The target is a bacterial DUF302 domain-containing protein.

Target sequence: MKCGLKKKVTLPFAQSIANIKKELSNEGFLVLTEFNMRAILKDALGVEFESYILLGVLNPAFTHRILISQKEAGIFLPIQIAIYEEFGEIWVCSELASDSMGGAENPQLADIAAEMDISIGRAMERV

Starting nanobody sequence: QVQLVESGGGSVQPGGSLRLSCVVSGYISSINEMGWFRQVPGKGLEWVSGIYTRSGKTYYADSVKGRFTISQDNAKNTVYLQMNSLKPEDTAMYYCAAYSYDGPFIALEEYWGKGTQVTVSS

The two are predicted to dock like this:
């Protein structure tokens, strides 16, 4: 399957992560989790893998609105954003809130998810 | 205790040049990348230039491409930023950053200097 938003970036790997964190912060997102998949795979399995960081990000204002609208929707948070190397290129790949929360059964939640997708998109445009 | 110390900042007129240096000292297992960021007061941090320390491959923000050159001297644990054709909009505090992600810990390690001021004004 594909991620919701995907972009090639022209910065070194770690510097791309620093830049996306800054742009997410400008949109009100906090980085709550950071998983170094290369390090995890090396430690757990002894295998080498290309550089891969998975970020879990959360905007408190959107989160508050989401949880008031439908409390169980919290299982779709934080939003996952992957930064990884593939064939010498650095990619940023973000899920969309609307893919999980955009269903017609709760139009208020769907509207919030769409707004959050736009906010994430602005951050990714500036990376 | 890793330390990054920037130097070479100062005041210059438009069209002038400056060379920034960043010296890395202390114990570190491996530095994979080094780069330069800048910040205008009241604004966010802006990436300027980066280098992979092993391959020497260099990268530049569009706003500085053709004017700035990043380079390294591994014998001196130093990274440089040669800034030519400086403009008033280049005025900022410039920070050096170093990144390690091949170490024994799961987390990406990042280290920052305290910055050096660059002022471009007539």
């Amino acid at each position: 399957m594909k991620c919701g938003l995907k972009k090639k970036v022209t910065l070194p790997f770690a510097q791309s992560i620093a830049n996306i964190k800054k742009e997410l912060s400008n949109e009100g997102f906090l980085v709550l989790t950071e998983f170094n998949m290369r390090a995890i795979l090396k430690d757990a399995l002894g295998v080498e893998f290309e550089s891969y960081i998975l970020l879990g990000v959360l905007n408190p204002a959107f989160t508050h609105r989401i949880l008031i609208s439908q409390k169980e929707a919290g299982i779709f948070l934080p939003i996952q954003i992957a930064i990884y190397e593939e064939f010498g290129e650095i990619w940023v790949c973000s899920e969309l809130a609307s893919d999980s929360m955009g269903g017609a059964e709760n139009p208020q939640l769907a509207d919030i998810a769409a707004e959050m997708d736009i906010s994430i998109g602005r951050a990714m445009e500036r990376v | 205790q890793v330390q990054l110390v920037e130097s070479g900042g100062g005041s210059v007129q438009p069209g002038g040049s400056l060379r920034l240096s960043c010296v890395v000292s202390g114990y570190i297992s491996s530095i994979n990348e080094m780069g330069w960021f800048r910040q205008v007061p009241g604004k966010g941090l802006e990436w300027v230039s980066g280098i992979y320390t092993r391959s020497g491959k260099t990268y530049y923000a569009d706003s500085v491409k053709g004017r700035f050159t990043i380079s390294q001297d591994n014998a001196k644990n130093t990274v440089y930023l040669q800034m030519n054709s400086l403009k008033p909009e280049d005025t900022a505090m410039y920070y050096c950053a170093a990144y390690s992600y091949d170490g024994p810990f799961i987390a990406l390690e990042e280290y920052w200097g305290k910055g050096t001021q660059v002022t471009v004004s007539s």

All structures and binding effects described here are computed, and none is a laboratory measurement.

What happens when the edit is Tyr52 to Met, numbering sequentially along the nanobody? This CDR2 tyrosine rests against target Pro12 and hydrogen-bonds to the backbone of target Phe13. Computed binding goes down, so the starting nanobody remains the working design. Methionine touches both residues but has no hydroxyl for the hydrogen bond. The binder shifts, and although its Lys57 gains a salt bridge to target Glu89, its Glu33 and Met34 lose their hydrogen bonds to target Gln15. The tyrosine probably helps hold the binder in place.

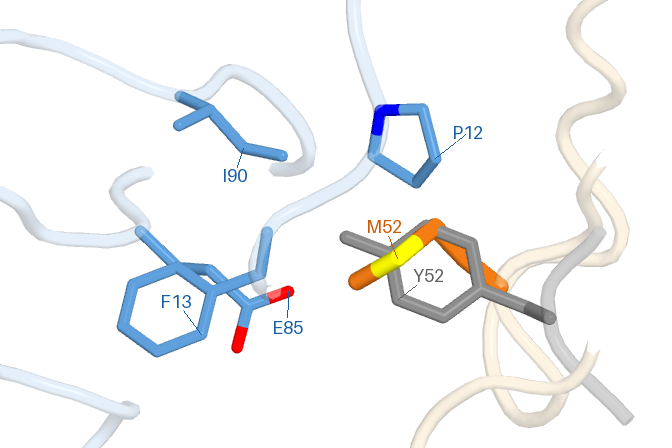
Tyr52 to Met, with the old side chain in gray, the new one in orange, and target Pro12, Phe13, Glu85 and Ile90 in blue. Here and below, any dashes link polar atoms that lie close in one sampled model; the text follows the consensus of the predictions, so the two can differ.

How does the CDR3 edit Tyr101 to Phe fare? In the working design, the tyrosine lies against target Phe13 and Ala14. Predicted affinity is much lower, and the variant cannot be placed reliably on the target. Only a hydroxyl has been removed, which suggests that this group matters, though the tyrosine's contacts do not explain why.

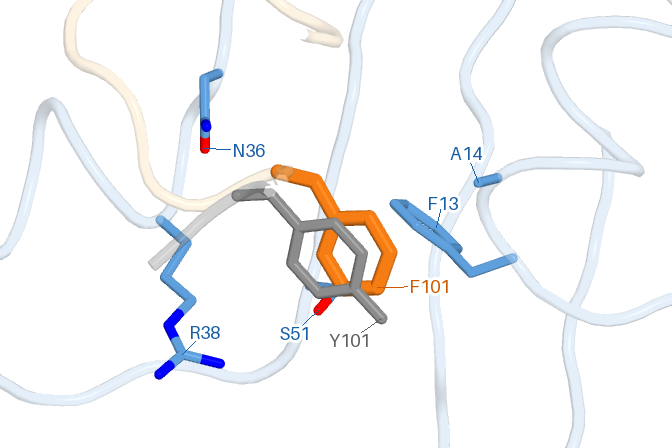
Tyr101 to Phe, shown with target Phe13, Ala14, Asn36, Arg38 and Ser51.

What does Glu33 to His do in CDR1? The glutamate contacts target Pro12, Phe13 and Ala14, and hydrogen-bonds to the backbone of Phe13, Ala14 and Gln15 and to the Gln15 side chain. The edit is strongly disfavored by the calculation, which finds no dependable binding arrangement. Those backbone groups begin a helix, where exposed NH groups suit a negatively charged partner. Histidine probably cannot cap this helix end as a carboxylate can.

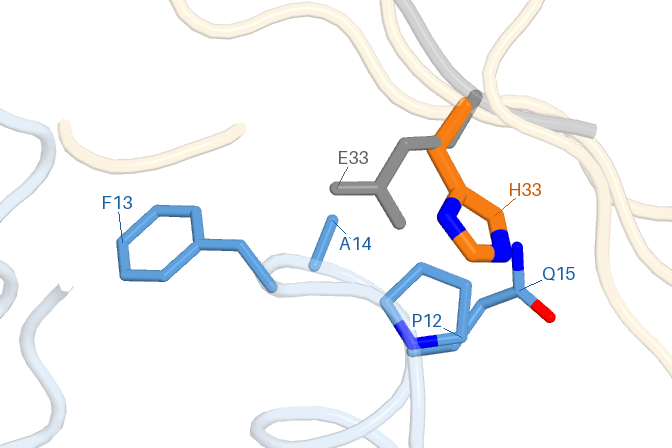
Glu33 to His, overlaid on the working design's pose beside target Pro12, Phe13, Ala14 and Gln15.

What follows from changing Gly50 to Arg? This CDR2 glycine only grazes target Pro12 and Gln15. The modelled interface deteriorates severely, leaving the binder's position uncertain. Light contact need not mean spare room, and a long, charged side chain may crowd the target or neighboring binder residues.

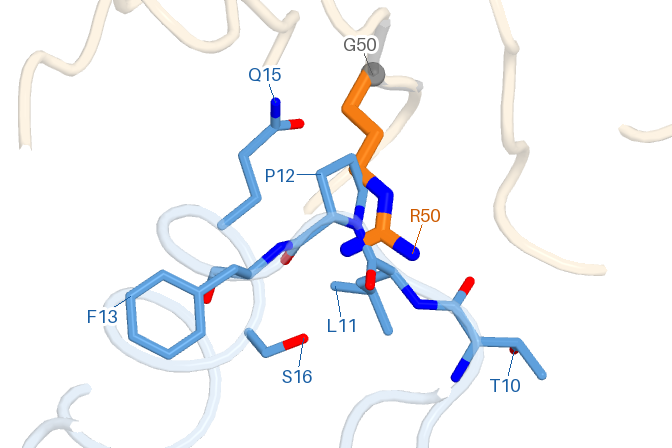
Gly50 to Arg, superimposed on the working design's pose near target Thr10 through Phe13, Gln15 and Ser16.

How does Glu33 to Met compare with the working design? The edit replaces the carboxylate bonded to the target's Phe13 to Gln15 backbone with a flexible, nonpolar group. Computed binding goes down sharply, and no trustworthy complex emerges. Methionine has similar reach but is a poor hydrogen-bond acceptor, so length alone appears insufficient here.

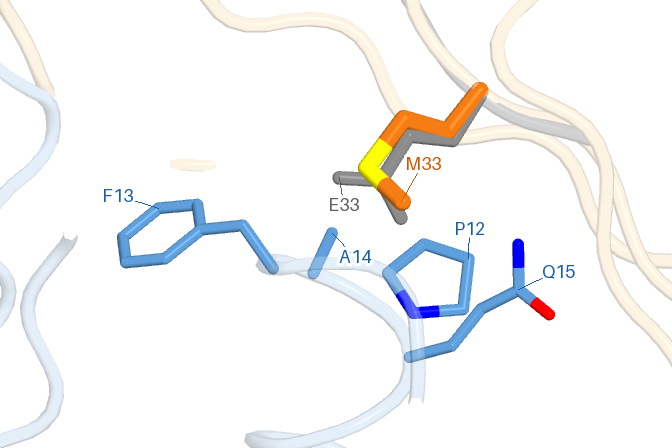
Glu33 to Met, placed on the working design's pose with target Pro12 through Gln15.

What about Gly50 to Asn, which puts a compact polar side chain where the binder brushes target Pro12 and Gln15? Predicted affinity is far lower, with no well-defined placement on the target. Asparagine is neutral and much smaller than arginine, so the likelier shared problem is added bulk or the loss of glycine's backbone freedom.

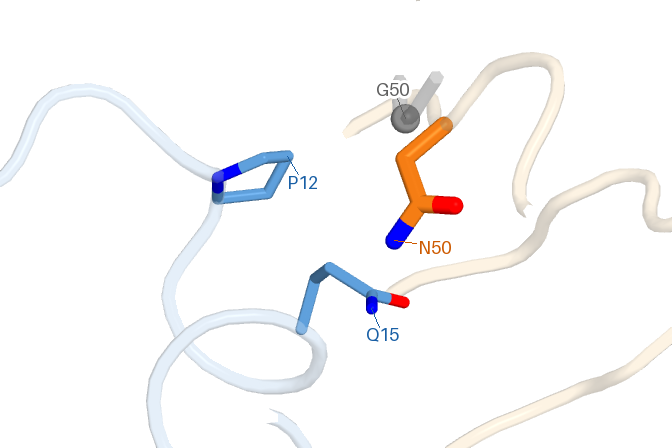
Gly50 to Asn beside target Pro12 and Gln15.

What is the effect of Ile106 to Thr in CDR3? The isoleucine leans on target Ala39, while its backbone hydrogen-bonds to target Asn36. Computed binding goes up, and this variant becomes the working design. Threonine keeps the same contacts, so they do not explain the gain. One possibility is that a smaller, polar side chain is more comfortable near the charged target residues Arg38 and Lys42.

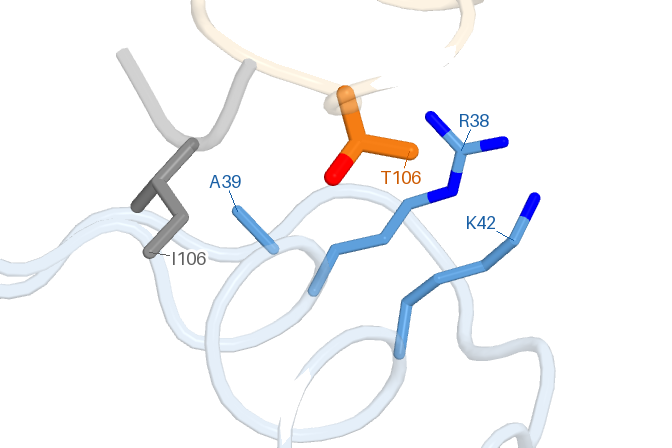
Ile106 to Thr, with the earlier binder overlaid on the new pose near target Arg38, Ala39 and Lys42.

With Thr106 in place, what does Tyr52 to Met do? The tyrosine still meets target Pro12 and bonds to the Phe13 backbone. The modelled interface deteriorates, and the edit is set aside. Methionine contacts Pro12 and Phe13 without that bond, and the binder moves. Its Glu33, Met34 and Trp47 lose hydrogen bonds to target Gln15, while its Arg54 approaches the likewise positive target Arg38. New links from binder Lys57 to target Glu89 and from binder Tyr99 to Gln15 apparently do not compensate.

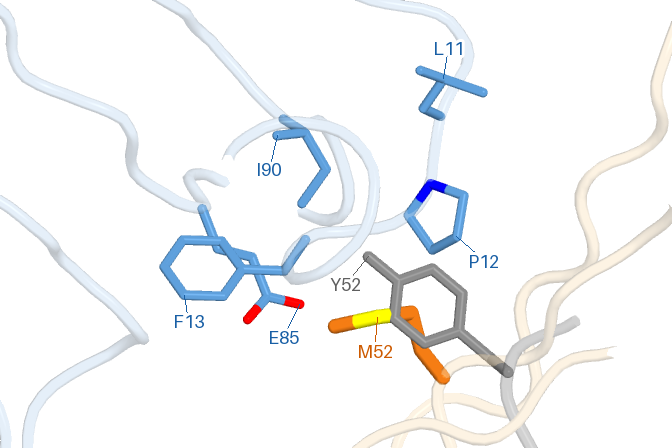
Tyr52 to Met among target Leu11, Pro12, Phe13, Glu85 and Ile90.

How does the design respond to Leu108 to Tyr? This CDR3 leucine sits against Ala14 and Ile17 on the target helix. The variant is heavily disfavored by the calculation, and its binding geometry is unresolved. Leucine's branched hydrocarbon suits such a nonpolar patch, whereas a longer, rigid ring with a polar tip may not fit.

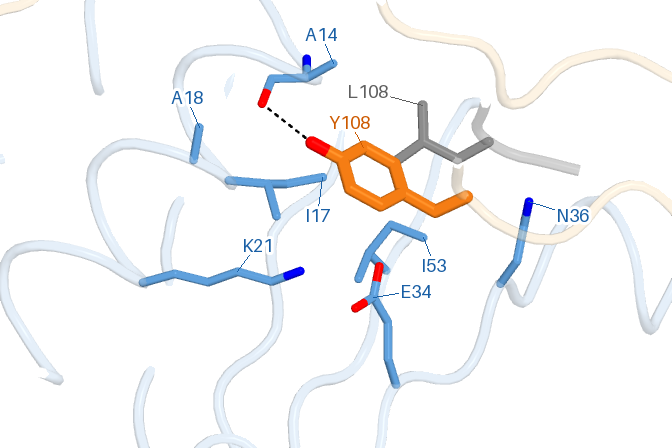
Leu108 to Tyr, with surrounding target residues including Ala14, Ile17, Ala18, Glu34 and Asn36.

What happens with Glu33 to Asp, which keeps the charge on a shorter side chain? The glutamate nestles against target Pro12 through Ala14 and bonds to both the helix backbone and the Gln15 side chain. Predicted affinity is much lower. Aspartate retains the backbone hydrogen bonds but not the bond to the Gln15 side chain, and the binder repositions. Its Tyr52 leaves Pro12 and Phe13 for target Ser51, and its Arg54 nears target Arg38. Reaching the helix with a shorter side chain probably pulls the rest of the interface out of register.

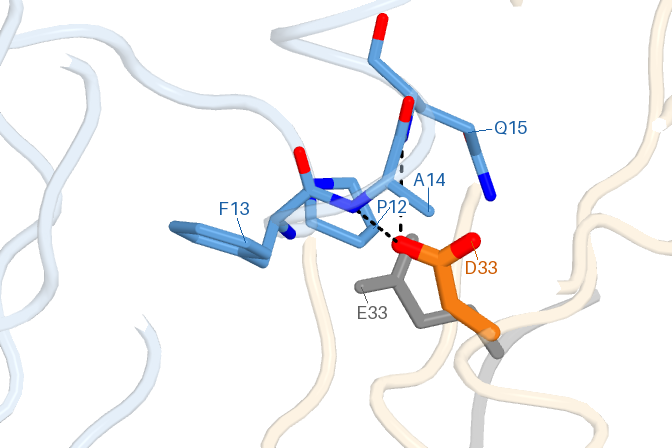
Glu33 to Asp next to target Pro12, Phe13, Ala14 and Gln15.

What comes of Tyr59 to Gln in CDR2? The tyrosine lies along the target loop formed by Thr10, Leu11 and Pro12. Computed binding goes down. Glutamine still touches Leu11 and Pro12 and adds a hydrogen bond to the Thr10 backbone, while the backbone of binder Tyr101 gains a bond to target Asn36. A broad aromatic face seems to be worth more here than these bonds, perhaps because polar groups must give up water to form them.

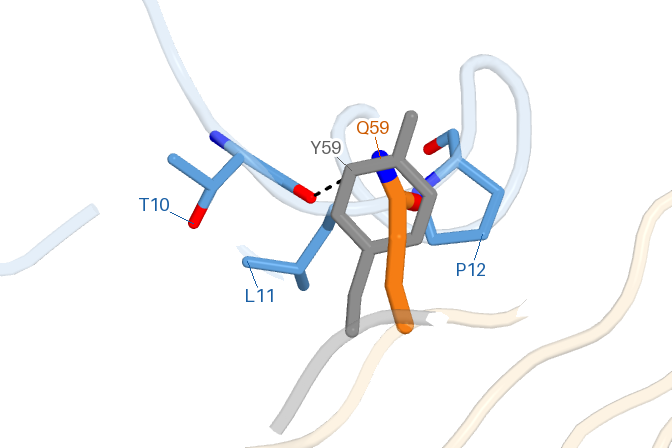
Tyr59 to Gln alongside target Thr10, Leu11 and Pro12.

How does Tyr101 to Phe fare in the design carrying Thr106? Here the tyrosine contacts target Phe13 and Ala14, and its backbone also hydrogen-bonds to target Arg38. The modelled interface deteriorates greatly, with no reliable docking of the variant. Seeing this in both backgrounds strengthens the case that the hydroxyl matters, although its role remains unclear.

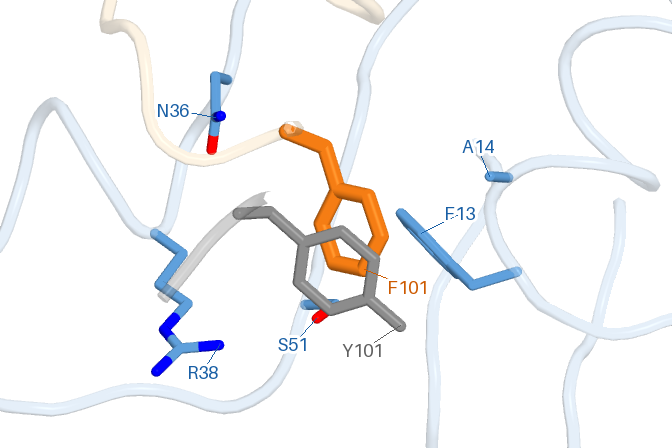
Tyr101 to Phe amid target Phe13, Ala14, Asn36, Arg38 and Ser51.

What does Tyr52 to Leu bring? A branched aliphatic group replaces the side chain that covers target Pro12 and bonds to the Phe13 backbone. Computed binding goes down steeply. Leucine touches only Pro12, and the binder shifts much as it does with methionine, losing hydrogen bonds to target Gln15 and bringing its Arg54 close to target Arg38. Both replacements suggest that nonpolar contact cannot stand in for tyrosine's ring and hydroxyl.

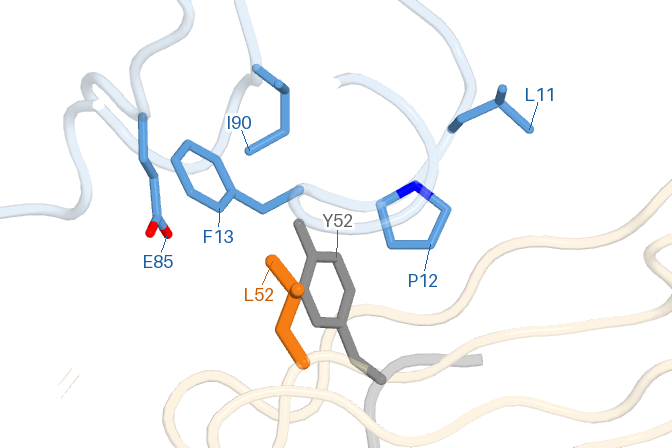
Tyr52 to Leu, shown with target Leu11, Pro12, Phe13, Glu85 and Ile90.

What is the result of Gly50 to Met? This places a flexible, nonpolar chain where the binder has only glancing contact with target Pro12 and Gln15. The edit is strongly disfavored by the calculation, and no convincing bound structure is found. Charged, polar and nonpolar replacements now share this outcome, which points to a need for glycine's small size or flexibility.

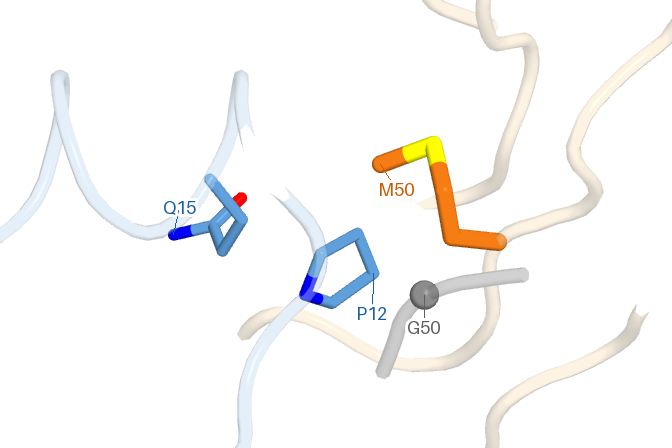
Gly50 to Met near target Pro12 and Gln15.

How does Leu108 to Ser turn out? The leucine's partners are the nonpolar target residues Ala14 and Ile17. Predicted affinity is far lower, and the binder's placement becomes doubtful. Serine is probably too small and polar to cover the patch. Together with the tyrosine variant, this suggests that both shape and nonpolar character count at this position.

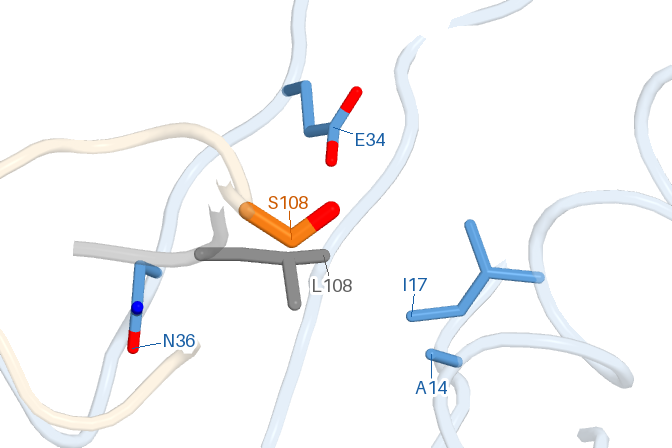
Leu108 to Ser with target Ala14, Ile17, Glu34 and Asn36.

What happens on changing Gly35 to Arg in CDR1? The glycine makes only faint contact with target Gln15. Computed binding goes down a long way, and the complex cannot be modelled with confidence. Arginine may intrude where binder Glu33, Met34 and Trp47 gather around Gln15, though this variant alone cannot separate size from charge.

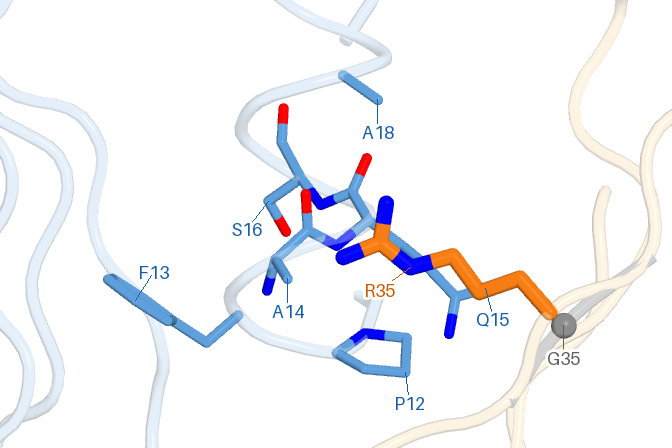
Gly35 to Arg, overlaid on the working design's pose with target Pro12 through Ser16 and Ala18.

What does Ile51 to Glu do? This CDR2 isoleucine scarcely meets target Pro12 and Gln15. Predicted affinity is essentially unchanged, and the working design keeps isoleucine. Glutamate has equally little contact with those residues. The side chain probably points away from the interface, which would explain why so large a chemical change matters so little.

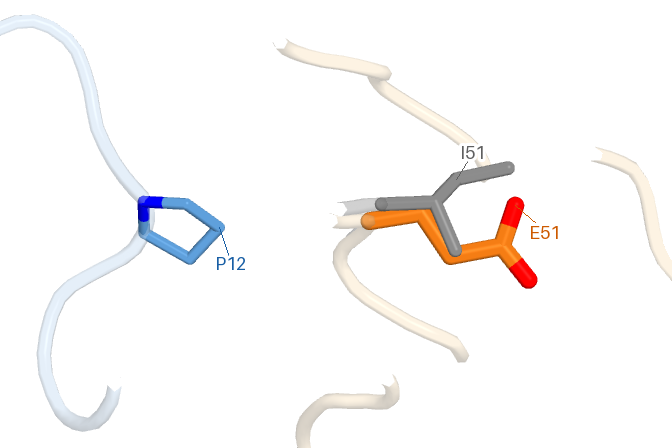
Ile51 to Glu, shown with target Pro12.

How does Thr106 to Gln compare? The threonine touches target Ala39 and hydrogen-bonds through its backbone to target Asn36. The modelled interface improves, and the edit enters the working design. Glutamine preserves those contacts, extends along target Arg38 and Lys42, and hydrogen-bonds to target Glu48. Its greater length and amide tip probably let it use a charged surface that threonine cannot reach.

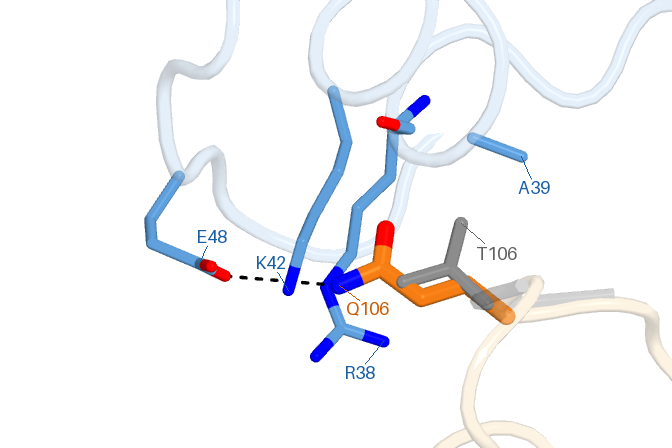
Thr106 to Gln among target Arg38, Ala39, Lys42 and Glu48.

The best design overall differs from the start only by Ile106 to Gln, reached by way of threonine. Its predicted affinity is much higher than that of the starting nanobody, although confidence in the modelled interface is moderate.

Final nanobody sequence: QVQLVESGGGSVQPGGSLRLSCVVSGYISSINEMGWFRQVPGKGLEWVSGIYTRSGKTYYADSVKGRFTISQDNAKNTVYLQMNSLKPEDTAMYYCAAYSYDGPFQALEEYWGKGTQVTVSS

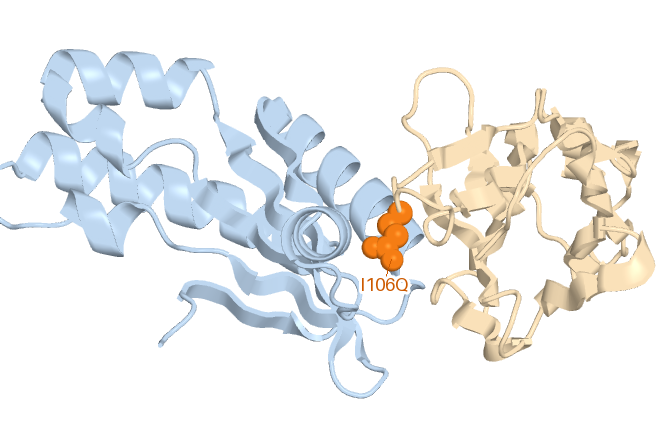
The whole final complex, with the target in pale blue, the binder in pale orange and the Ile106 to Gln edit as orange spheres.

The predictions favor a binder that fits closely around the start of the target helix at Phe13 to Gln15 and the loop leading into it. Binder position 33 calls for glutamate, apparently for both its charge and its reach, with the Met34 backbone and Trp47 also bonding to target Gln15. Tyrosine is preferred at binder positions 52, 59 and 101, where it covers the target surface from Thr10 to Ala14, and leucine is preferred at 108. On the neighboring charged surface, binder Asp102 pairs with target Arg38, and position 106 does best among the residues tried with glutamine, a long, neutral, polar side chain that reaches target Glu48.

The predictions argue against adding side chains at binder Gly50 or placing arginine at Gly35, even though both glycines make little contact. They also disfavor shortening or neutralizing Glu33, giving up the ring at Tyr52 or Tyr59, removing the Tyr101 hydroxyl, and exchanging Leu108 for a bulky aromatic or a small polar residue. They favor keeping the fit around the helix intact while extending polar contact from position 106.